# A nanobody against a DUF3310 domain-containing protein

Target, DUF3310 domain-containing protein: MPQPKVDMVNHPPHYSNPNKKLETIDKIEDSVQFAPDPILGGLQWQVLKYLDRIWLKGNPKQDAEKALWYLKRLIAKLD

Starting nanobody, numbered sequentially along the chain: QVQLQESGGGLVQPGGSLRLSCAASGLIFGFNFMSWYRQAPGKERELVATTTSSRGTTQYADSVKGRFTISRDNAKNTVSLQMNSLKPEDTAVYYCNLVLIGDEDIDEYWGQGTQVTVSS

Computed backbone of the complex, before any changes:
Amino acid sequence: MPQPKVDMVNHPPHYSNPNKKLETIDKIEDSVQFAPDPILGGLQWQVLKYLDRIWLKGNPKQDAEKALWYLKRLIAKLD
Amino acid sequence: QVQLQESGGGLVQPGGSLRLSCAASGLIFGFNFMSWYRQAPGKERELVATTTSSRGTTQYADSVKGRFTISRDNAKNTVSLQMNSLKPEDTAVYYCNLVLIGDEDIDEYWGQGTQVTVSS
Repeated sequence: MPQPKVDMVNHPPHYSNPNKKLETIDKIEDSVQFAPDPILGGLQWQVLKYLDRIWLKGNPKQDAEKALWYLKRLIAKLD
Repeated sequence: QVQLQESGGGLVQPGGSLRLSCAASGLIFGFNFMSWYRQAPGKERELVATTTSSRGTTQYADSVKGRFTISRDNAKNTVSLQMNSLKPEDTAVYYCNLVLIGDEDIDEYWGQGTQVTVSS
């Protein structure tokens, strides 16, 4: 049932959102919810996740390659 | 391990209604889709309706739009399909499906299916 709960903190309207993780997860969910097929949505999710974190984990080429792997799978299912 | 159990199938006349239900057992973490698929004899399994765990956004096959409604109860891990204005071409085995988005994987689970027969 529950997704892993993103650490929620109070966000006054005028501050930049210091909890980038929360906004990222919400954006990914917002994007994939319209997928016409759950597997396509899951593949899209993984692509978006690796691109969103690409500058955060210290190995941007590896994360780009992971995103590419899922994108190739997504393309194959669209054919 | 997640297990899915469908119920509510049966025989109905054209124009009639049925409500399918699917209960998921086991621990479900993370974003997921719960969906209904159907497979008529000699045909490929097709997606009928799907809904998301967070916002409950729904998508429907064109052939069922306006007649079928998917809904879910996240507290009970249950998804339902209300089928109205049933037609003979809706005859199929209906399957419950869960797609669970993990950290580096995508897990898919299927129920055993429930028969829906719309006699003309």

All structures and outcomes here are computed predictions, and none has been checked by experiment.

## CDR1 and its partners in CDR2 and CDR3

The first variant puts serine in place of the nanobody's Asn32, which has no steady target contact, and glutamate in place of Ile106, which rests on the target's Gly42 and Leu43. It is a far poorer predicted binder than the starting design, our baseline, and yields no reliable pose. A charge against that nonpolar patch is a plausible cause, though Ser32 may contribute.

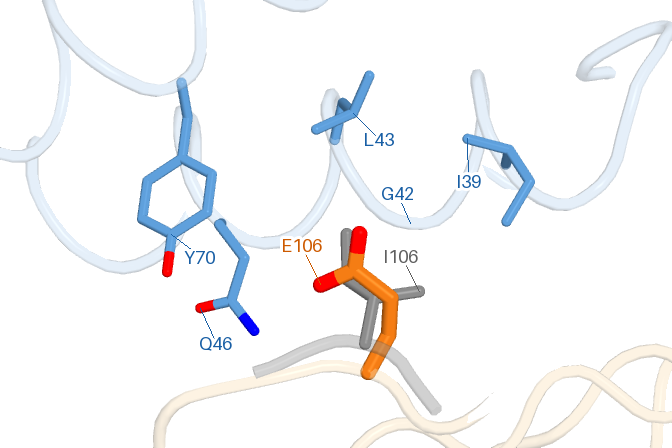
Glutamate in place of Ile106, overlaid on the earlier pose near target Gly42 and Leu43, with the old side chain gray, the new one orange and target residues blue. In every panel, a dashed line is a polar contact in that particular model; the description keeps to bonds found in a majority of the models.

Next comes alanine in place of Phe31, with glycine in place of Ser35. The phenylalanine lies against the target's Glu29, Val32 and Trp45, while the serine only grazes target Pro38. Predicted binding is weaker, and the nanobody's placement is uncertain. Losing the ring probably uncovers hydrophobic surface, although the glycine could also loosen the fold.

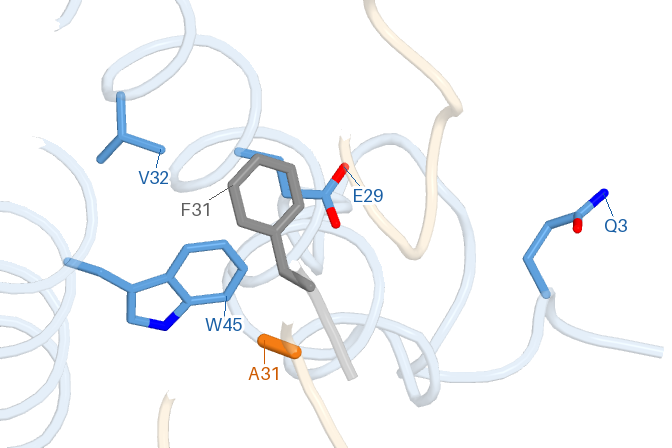
Alanine in place of Phe31, beside target Glu29, Val32 and Trp45.

Another variant has tyrosine in place of Phe31 and histidine in place of Glu108, which leans on the target's Ile39. This scores below the baseline. Tyr31 keeps target Glu29 and Trp45 but loses Val32, and His108 still meets Ile39, though the nanobody's Val99 no longer does. Gains elsewhere, including a salt bridge from Glu104 to target Arg53, apparently do not compensate, and either mutation could be responsible.

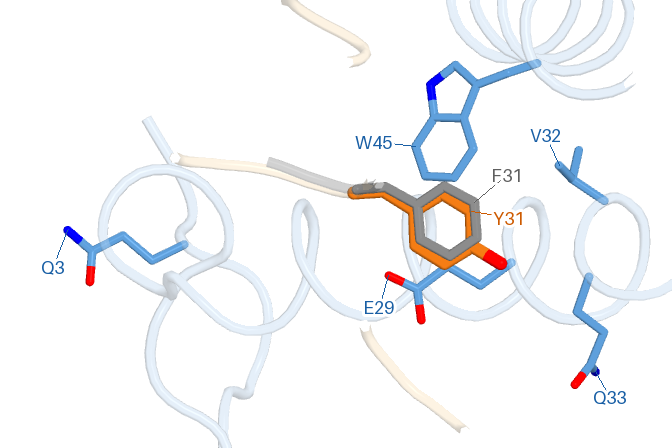
Tyrosine in place of Phe31, near target Glu29, Val32 and Trp45.

With asparagine in place of Phe31 and asparagine in place of Ser53, a CDR2 residue without a steady contact, predicted affinity is lower. Asn31 retains only the target's Trp45, and Asn53 finds no partner. The pose shifts, taking the nanobody's Thr52 from target Gln33 to Glu29. A small polar amide seems a poor substitute for the ring.

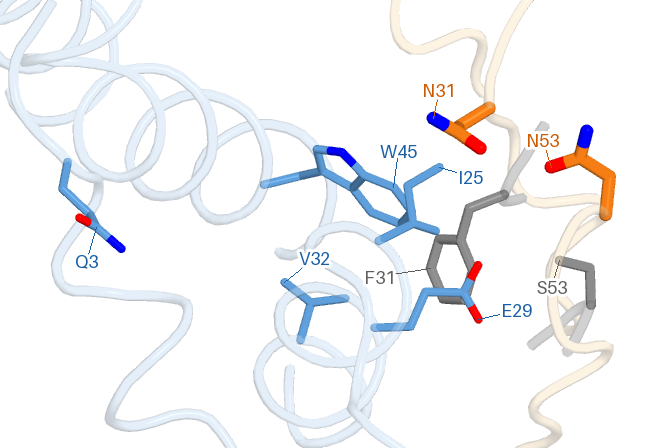
Asparagine in place of both Phe31 and Ser53, with target Glu29, Val32 and Trp45.

Leucine in place of Phe31, on its own, changes the side chain facing target Val32 and Trp45 from aromatic to aliphatic. The result is a poorer predicted binder with no dependable pose. Here the loss belongs to position 31, and it suggests that hydrophobicity is not enough: the ring's size and flat face probably matter.

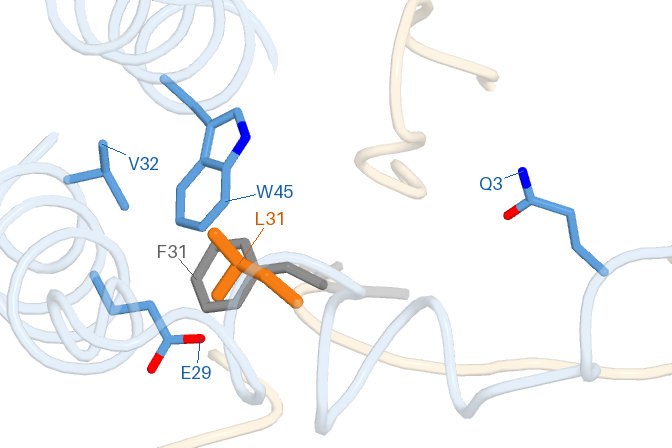
Leucine in place of Phe31, next to target Val32 and Trp45.

Tyrosine in place of Phe31 returns, now with glycine in place of Ser54, whose hydroxyl hydrogen-bonds to the target's Glu29. Predicted binding is essentially unchanged. Tyr31 preserves the phenylalanine's contacts, Val32 included, while Gly54 merely brushes Glu29. So tyrosine can serve here, which casts some suspicion on His108 in the earlier pairing.

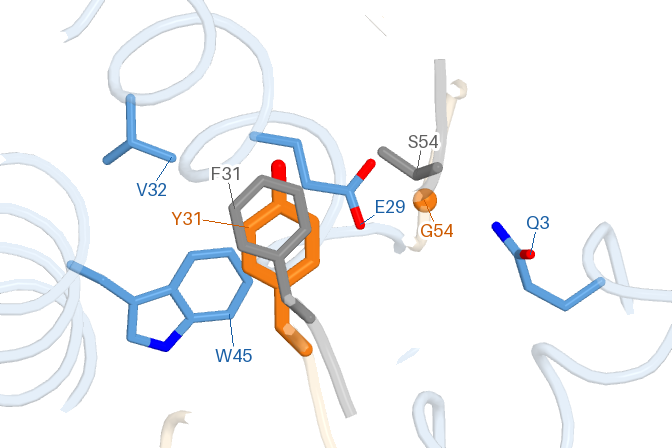
Tyrosine in place of Phe31 and glycine in place of Ser54, around target Glu29, Val32 and Trp45.

The next variant combines glycine in place of Ser54 with tyrosine in place of the nanobody's Phe29, which has no lasting contact. It scores about level with the baseline. Tyr29 stays out of the interface, and the bond to target Glu29 again looks dispensable, perhaps because water can readily replace it.

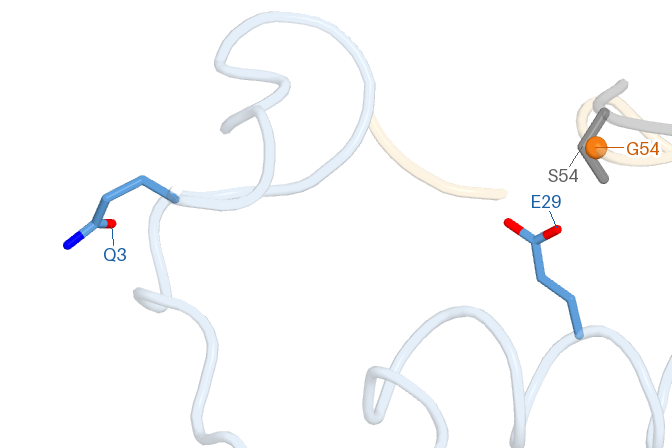
Glycine in place of Ser54, near target Gln3 and Glu29.

## The CDR3 backbone and the edge of CDR1

In CDR3, alanine goes in place of Asp105, which forms a backbone hydrogen bond with the target's Gln46. Predicted affinity holds steady. Ala105 makes the same bond, so the acidic side chain appears to add little.

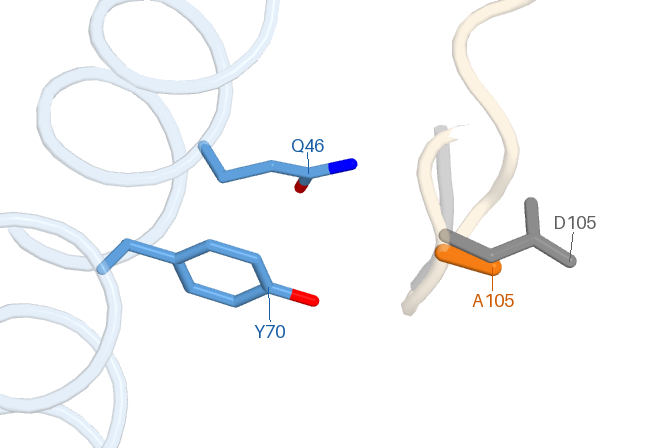
Alanine in place of Asp105, with target Gln46 and Tyr70.

Tryptophan in place of the nanobody's Ile28 enlarges a CDR1 residue that has no steady hold on the target. The variant is neither a better nor a poorer predicted binder. Trp28 forms no stable contact either, so the added bulk presumably goes unused. The starting design remains the baseline.

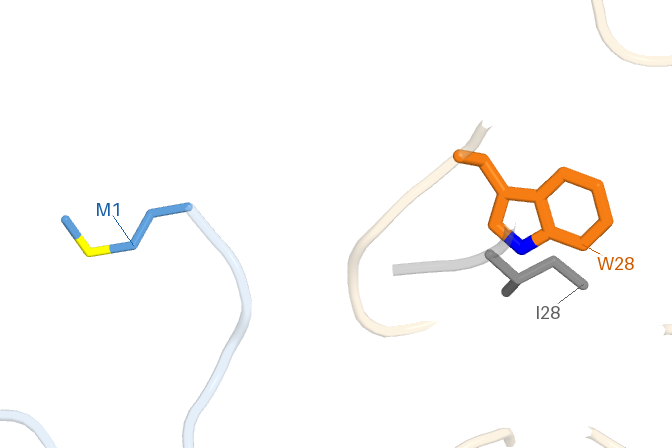
Tryptophan in place of Ile28, shown with target Met1.

## The target surface from Glu29 to Gln46

The following variant carries tyrosine in place of Thr57 and valine in place of Ile101. The threonine hydrogen-bonds to target Gln33 and lies against it and Phe34; the isoleucine covers target Gly42 and Trp45. Predicted binding is stronger, and both mutations enter the baseline.

In a shifted pose, Tyr57 spreads over the target's Glu29, Asp30 and Gln33 and hydrogen-bonds to Asp30, while Val101 sits on Trp45 and Gln46. The nanobody's Thr52 and Arg55 now bond to target Glu29, and Ser54 lets go. A broad ring with a polar tip plausibly suits this acidic helix, but the mutations cannot be credited separately.

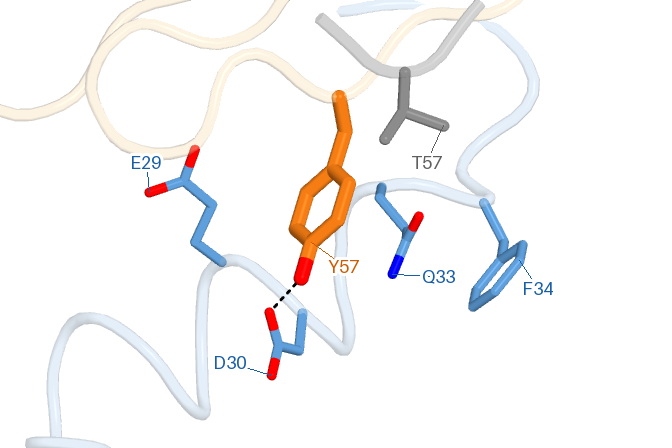
Tyrosine in place of Thr57, among target Glu29, Asp30, Gln33 and Phe34.

Then comes tryptophan in place of Phe33, which nestles against the target's Val32, Pro38 and Gly41. This single mutation raises predicted affinity and is carried forward. Trp33 keeps those contacts and reaches target Gly42, and the nanobody's Ser54 regains its bond to Glu29. Glycines leave a helix face open, and the larger indole probably fills that hollow more completely.

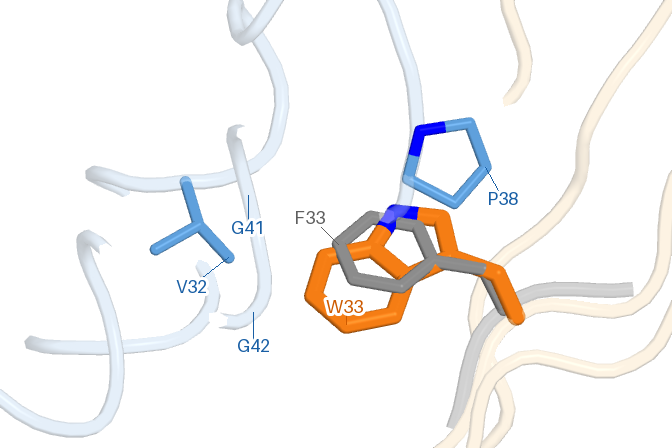
Tryptophan in place of Phe33, against target Val32, Pro38, Gly41 and Gly42.

Leucine in place of that Trp33 is paired with serine in place of Thr50, which only skims target Pro38. The pair scores far below the baseline. Leu33 touches just Pro38, giving up Val32 and the glycines, while Ser50 skims it as before. Emptying the hollow is the likelier explanation, consistent with the gain from a larger ring.

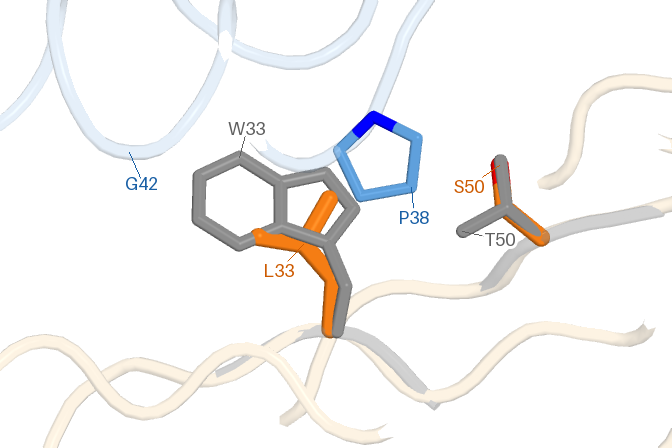
Leucine in place of Trp33 and serine in place of Thr50, near target Pro38 and Gly42, with the earlier nanobody overlaid on the new pose.

## CDR3 and the target around Tyr70

Glycine in place of Ser54, the hydrogen-bond partner of target Glu29, now accompanies aspartate in place of Glu104. That glutamate makes a salt bridge with the target's Lys66 and a backbone hydrogen bond with Tyr70. The variant is a better predicted binder and becomes the baseline, with both mutations.

Asp104 keeps those interactions and adds side-chain hydrogen bonds to target Tyr50 and Tyr70, while Gly54 hardly reaches Glu29. The shorter acid may position its carboxylate better. Since Gly54 appeared in neutral variants earlier, Asp104 is the likelier source of the gain, though it is not tested alone.

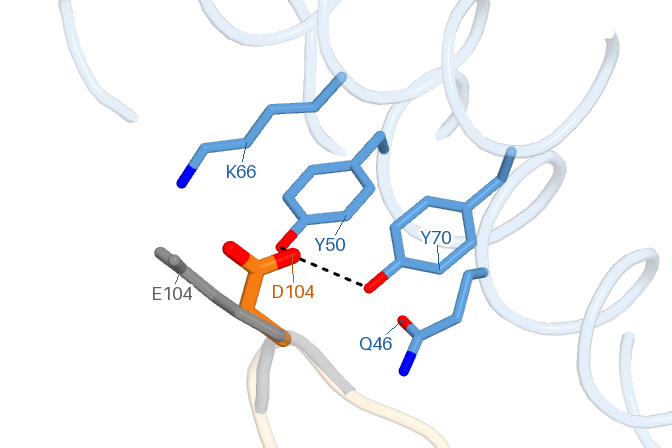
Aspartate in place of Glu104, with target Tyr50, Lys66 and Tyr70.

Next are glycine in place of Asp105, now linked by backbone hydrogen bonds to target Gln46 and Tyr70, and aspartate in place of Glu108, still on target Ile39. Predicted binding stays about the same, and neither is kept. Both new residues preserve their contacts, although neighboring Asp104 loses its backbone bond to Tyr70 and Ile106 leaves Gln46. Position 105 again seems to work through its main chain.

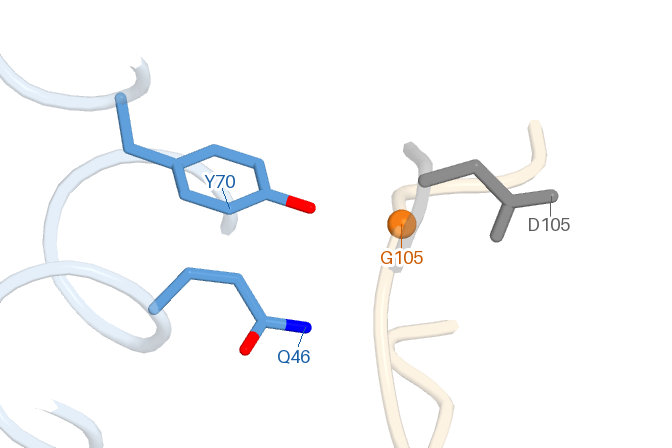
Glycine in place of Asp105, beside target Gln46 and Tyr70.

A further variant has methionine in place of Ser35, at the fringe of target Pro38, and threonine in place of Ile106, which in this baseline fits among the target's Gly42, Leu43, Gln46 and Tyr70. Predicted affinity is much lower, and no trustworthy pose emerges. Threonine may underfill the site, or methionine may crowd the interface.

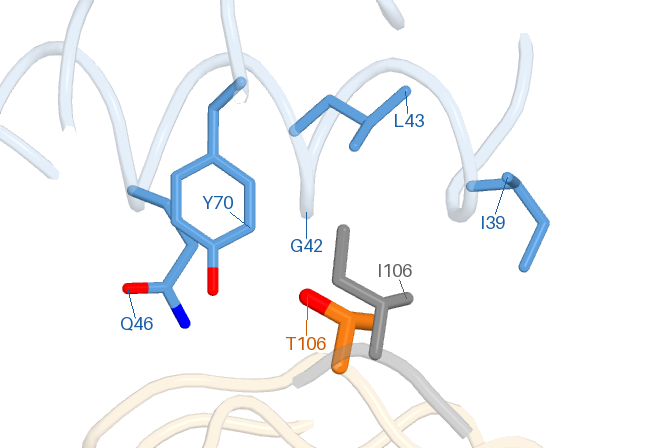
Threonine in place of Ile106, near target Gly42, Leu43, Gln46 and Tyr70.

Threonine in place of Ile106 is also combined with aspartate in place of Gly56, which lies just within reach of target Glu29. Predicted binding is far weaker. Thr106 touches target Gly42 and hydrogen-bonds to its backbone, but abandons Leu43, Gln46 and Tyr70. Asp56 finds no steady partner, and the nanobody's Thr52 loses its bond to Glu29. An acid may be unwelcome there, but the mutation shared with the previous variant points to lost packing at 106.

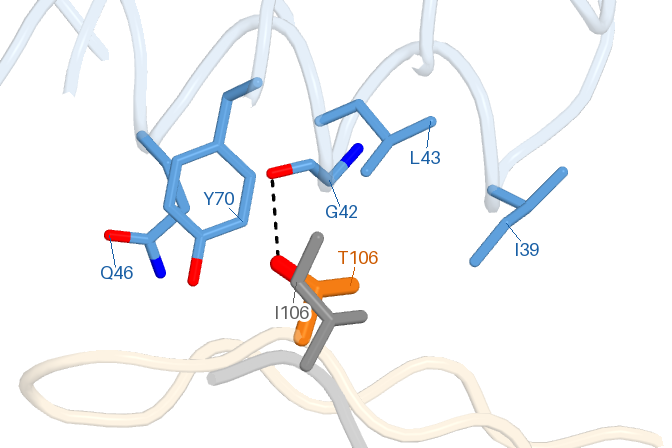
Threonine in place of Ile106, with target Gly42, Leu43, Gln46 and Tyr70.

Lysine in place of Ile106 brings a positive charge to the same site, alongside valine in place of Thr50, the marginal neighbor of target Pro38. This variant scores far below the baseline and cannot be placed with confidence. Glutamate, threonine and lysine at 106 all accompany large losses, which argues for a hydrophobic requirement, although each comes with a second mutation.

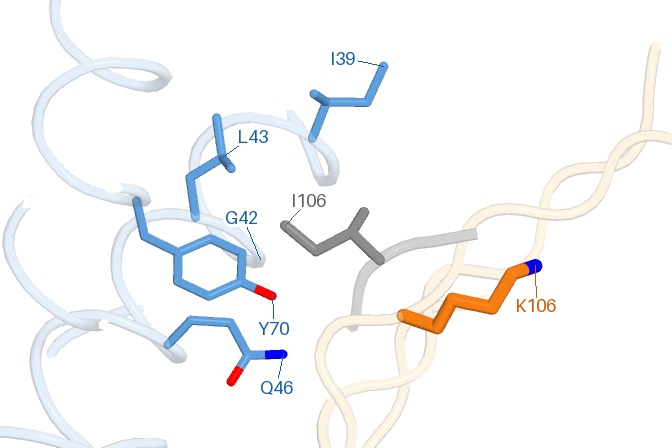
Lysine in place of Ile106, near target Gly42, Leu43 and Tyr70.

## The interface as a whole

The best design carries Trp33, Gly54, Tyr57, Val101 and Asp104. It is a far better predicted binder than the start, and its interface is modelled with confidence.

Its sequence: QVQLQESGGGLVQPGGSLRLSCAASGLIFGFNWMSWYRQAPGKERELVATTTSGRGYTQYADSVKGRFTISRDNAKNTVSLQMNSLKPEDTAVYYCNLVLVGDDDIDEYWGQGTQVTVSS

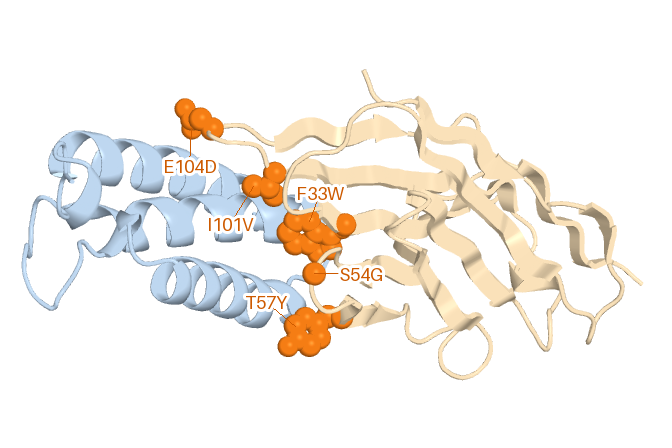
The final complex, with the target pale blue, the nanobody pale orange and the side chains that differ from the start as orange spheres.

The predictions favor close nonpolar packing on the target surface running from Val32 through Pro38 and the glycines to Trp45. On the nanobody, that means an aromatic ring at 31, tryptophan at 33, and isoleucine at 106 against target Gly42 and Leu43.

Polar contacts flank this core. On one side, the nanobody's Thr52, Arg55 and Tyr57 engage the target's acidic Asp26, Glu29 and Asp30, with Tyr57 favored in combination with Val101. On the other, a short acid at 104 appears to suit target Tyr50, Lys66 and Tyr70, while the CDR3 backbone bonds to target Gln46 and Lys49. Nanobody positions 28, 29, 54 and 105 seem tolerant of the changes tried.

The predictions disfavor small or nonaromatic residues at nanobody positions 31 and 33 and, most consistently, polar or charged ones at 106.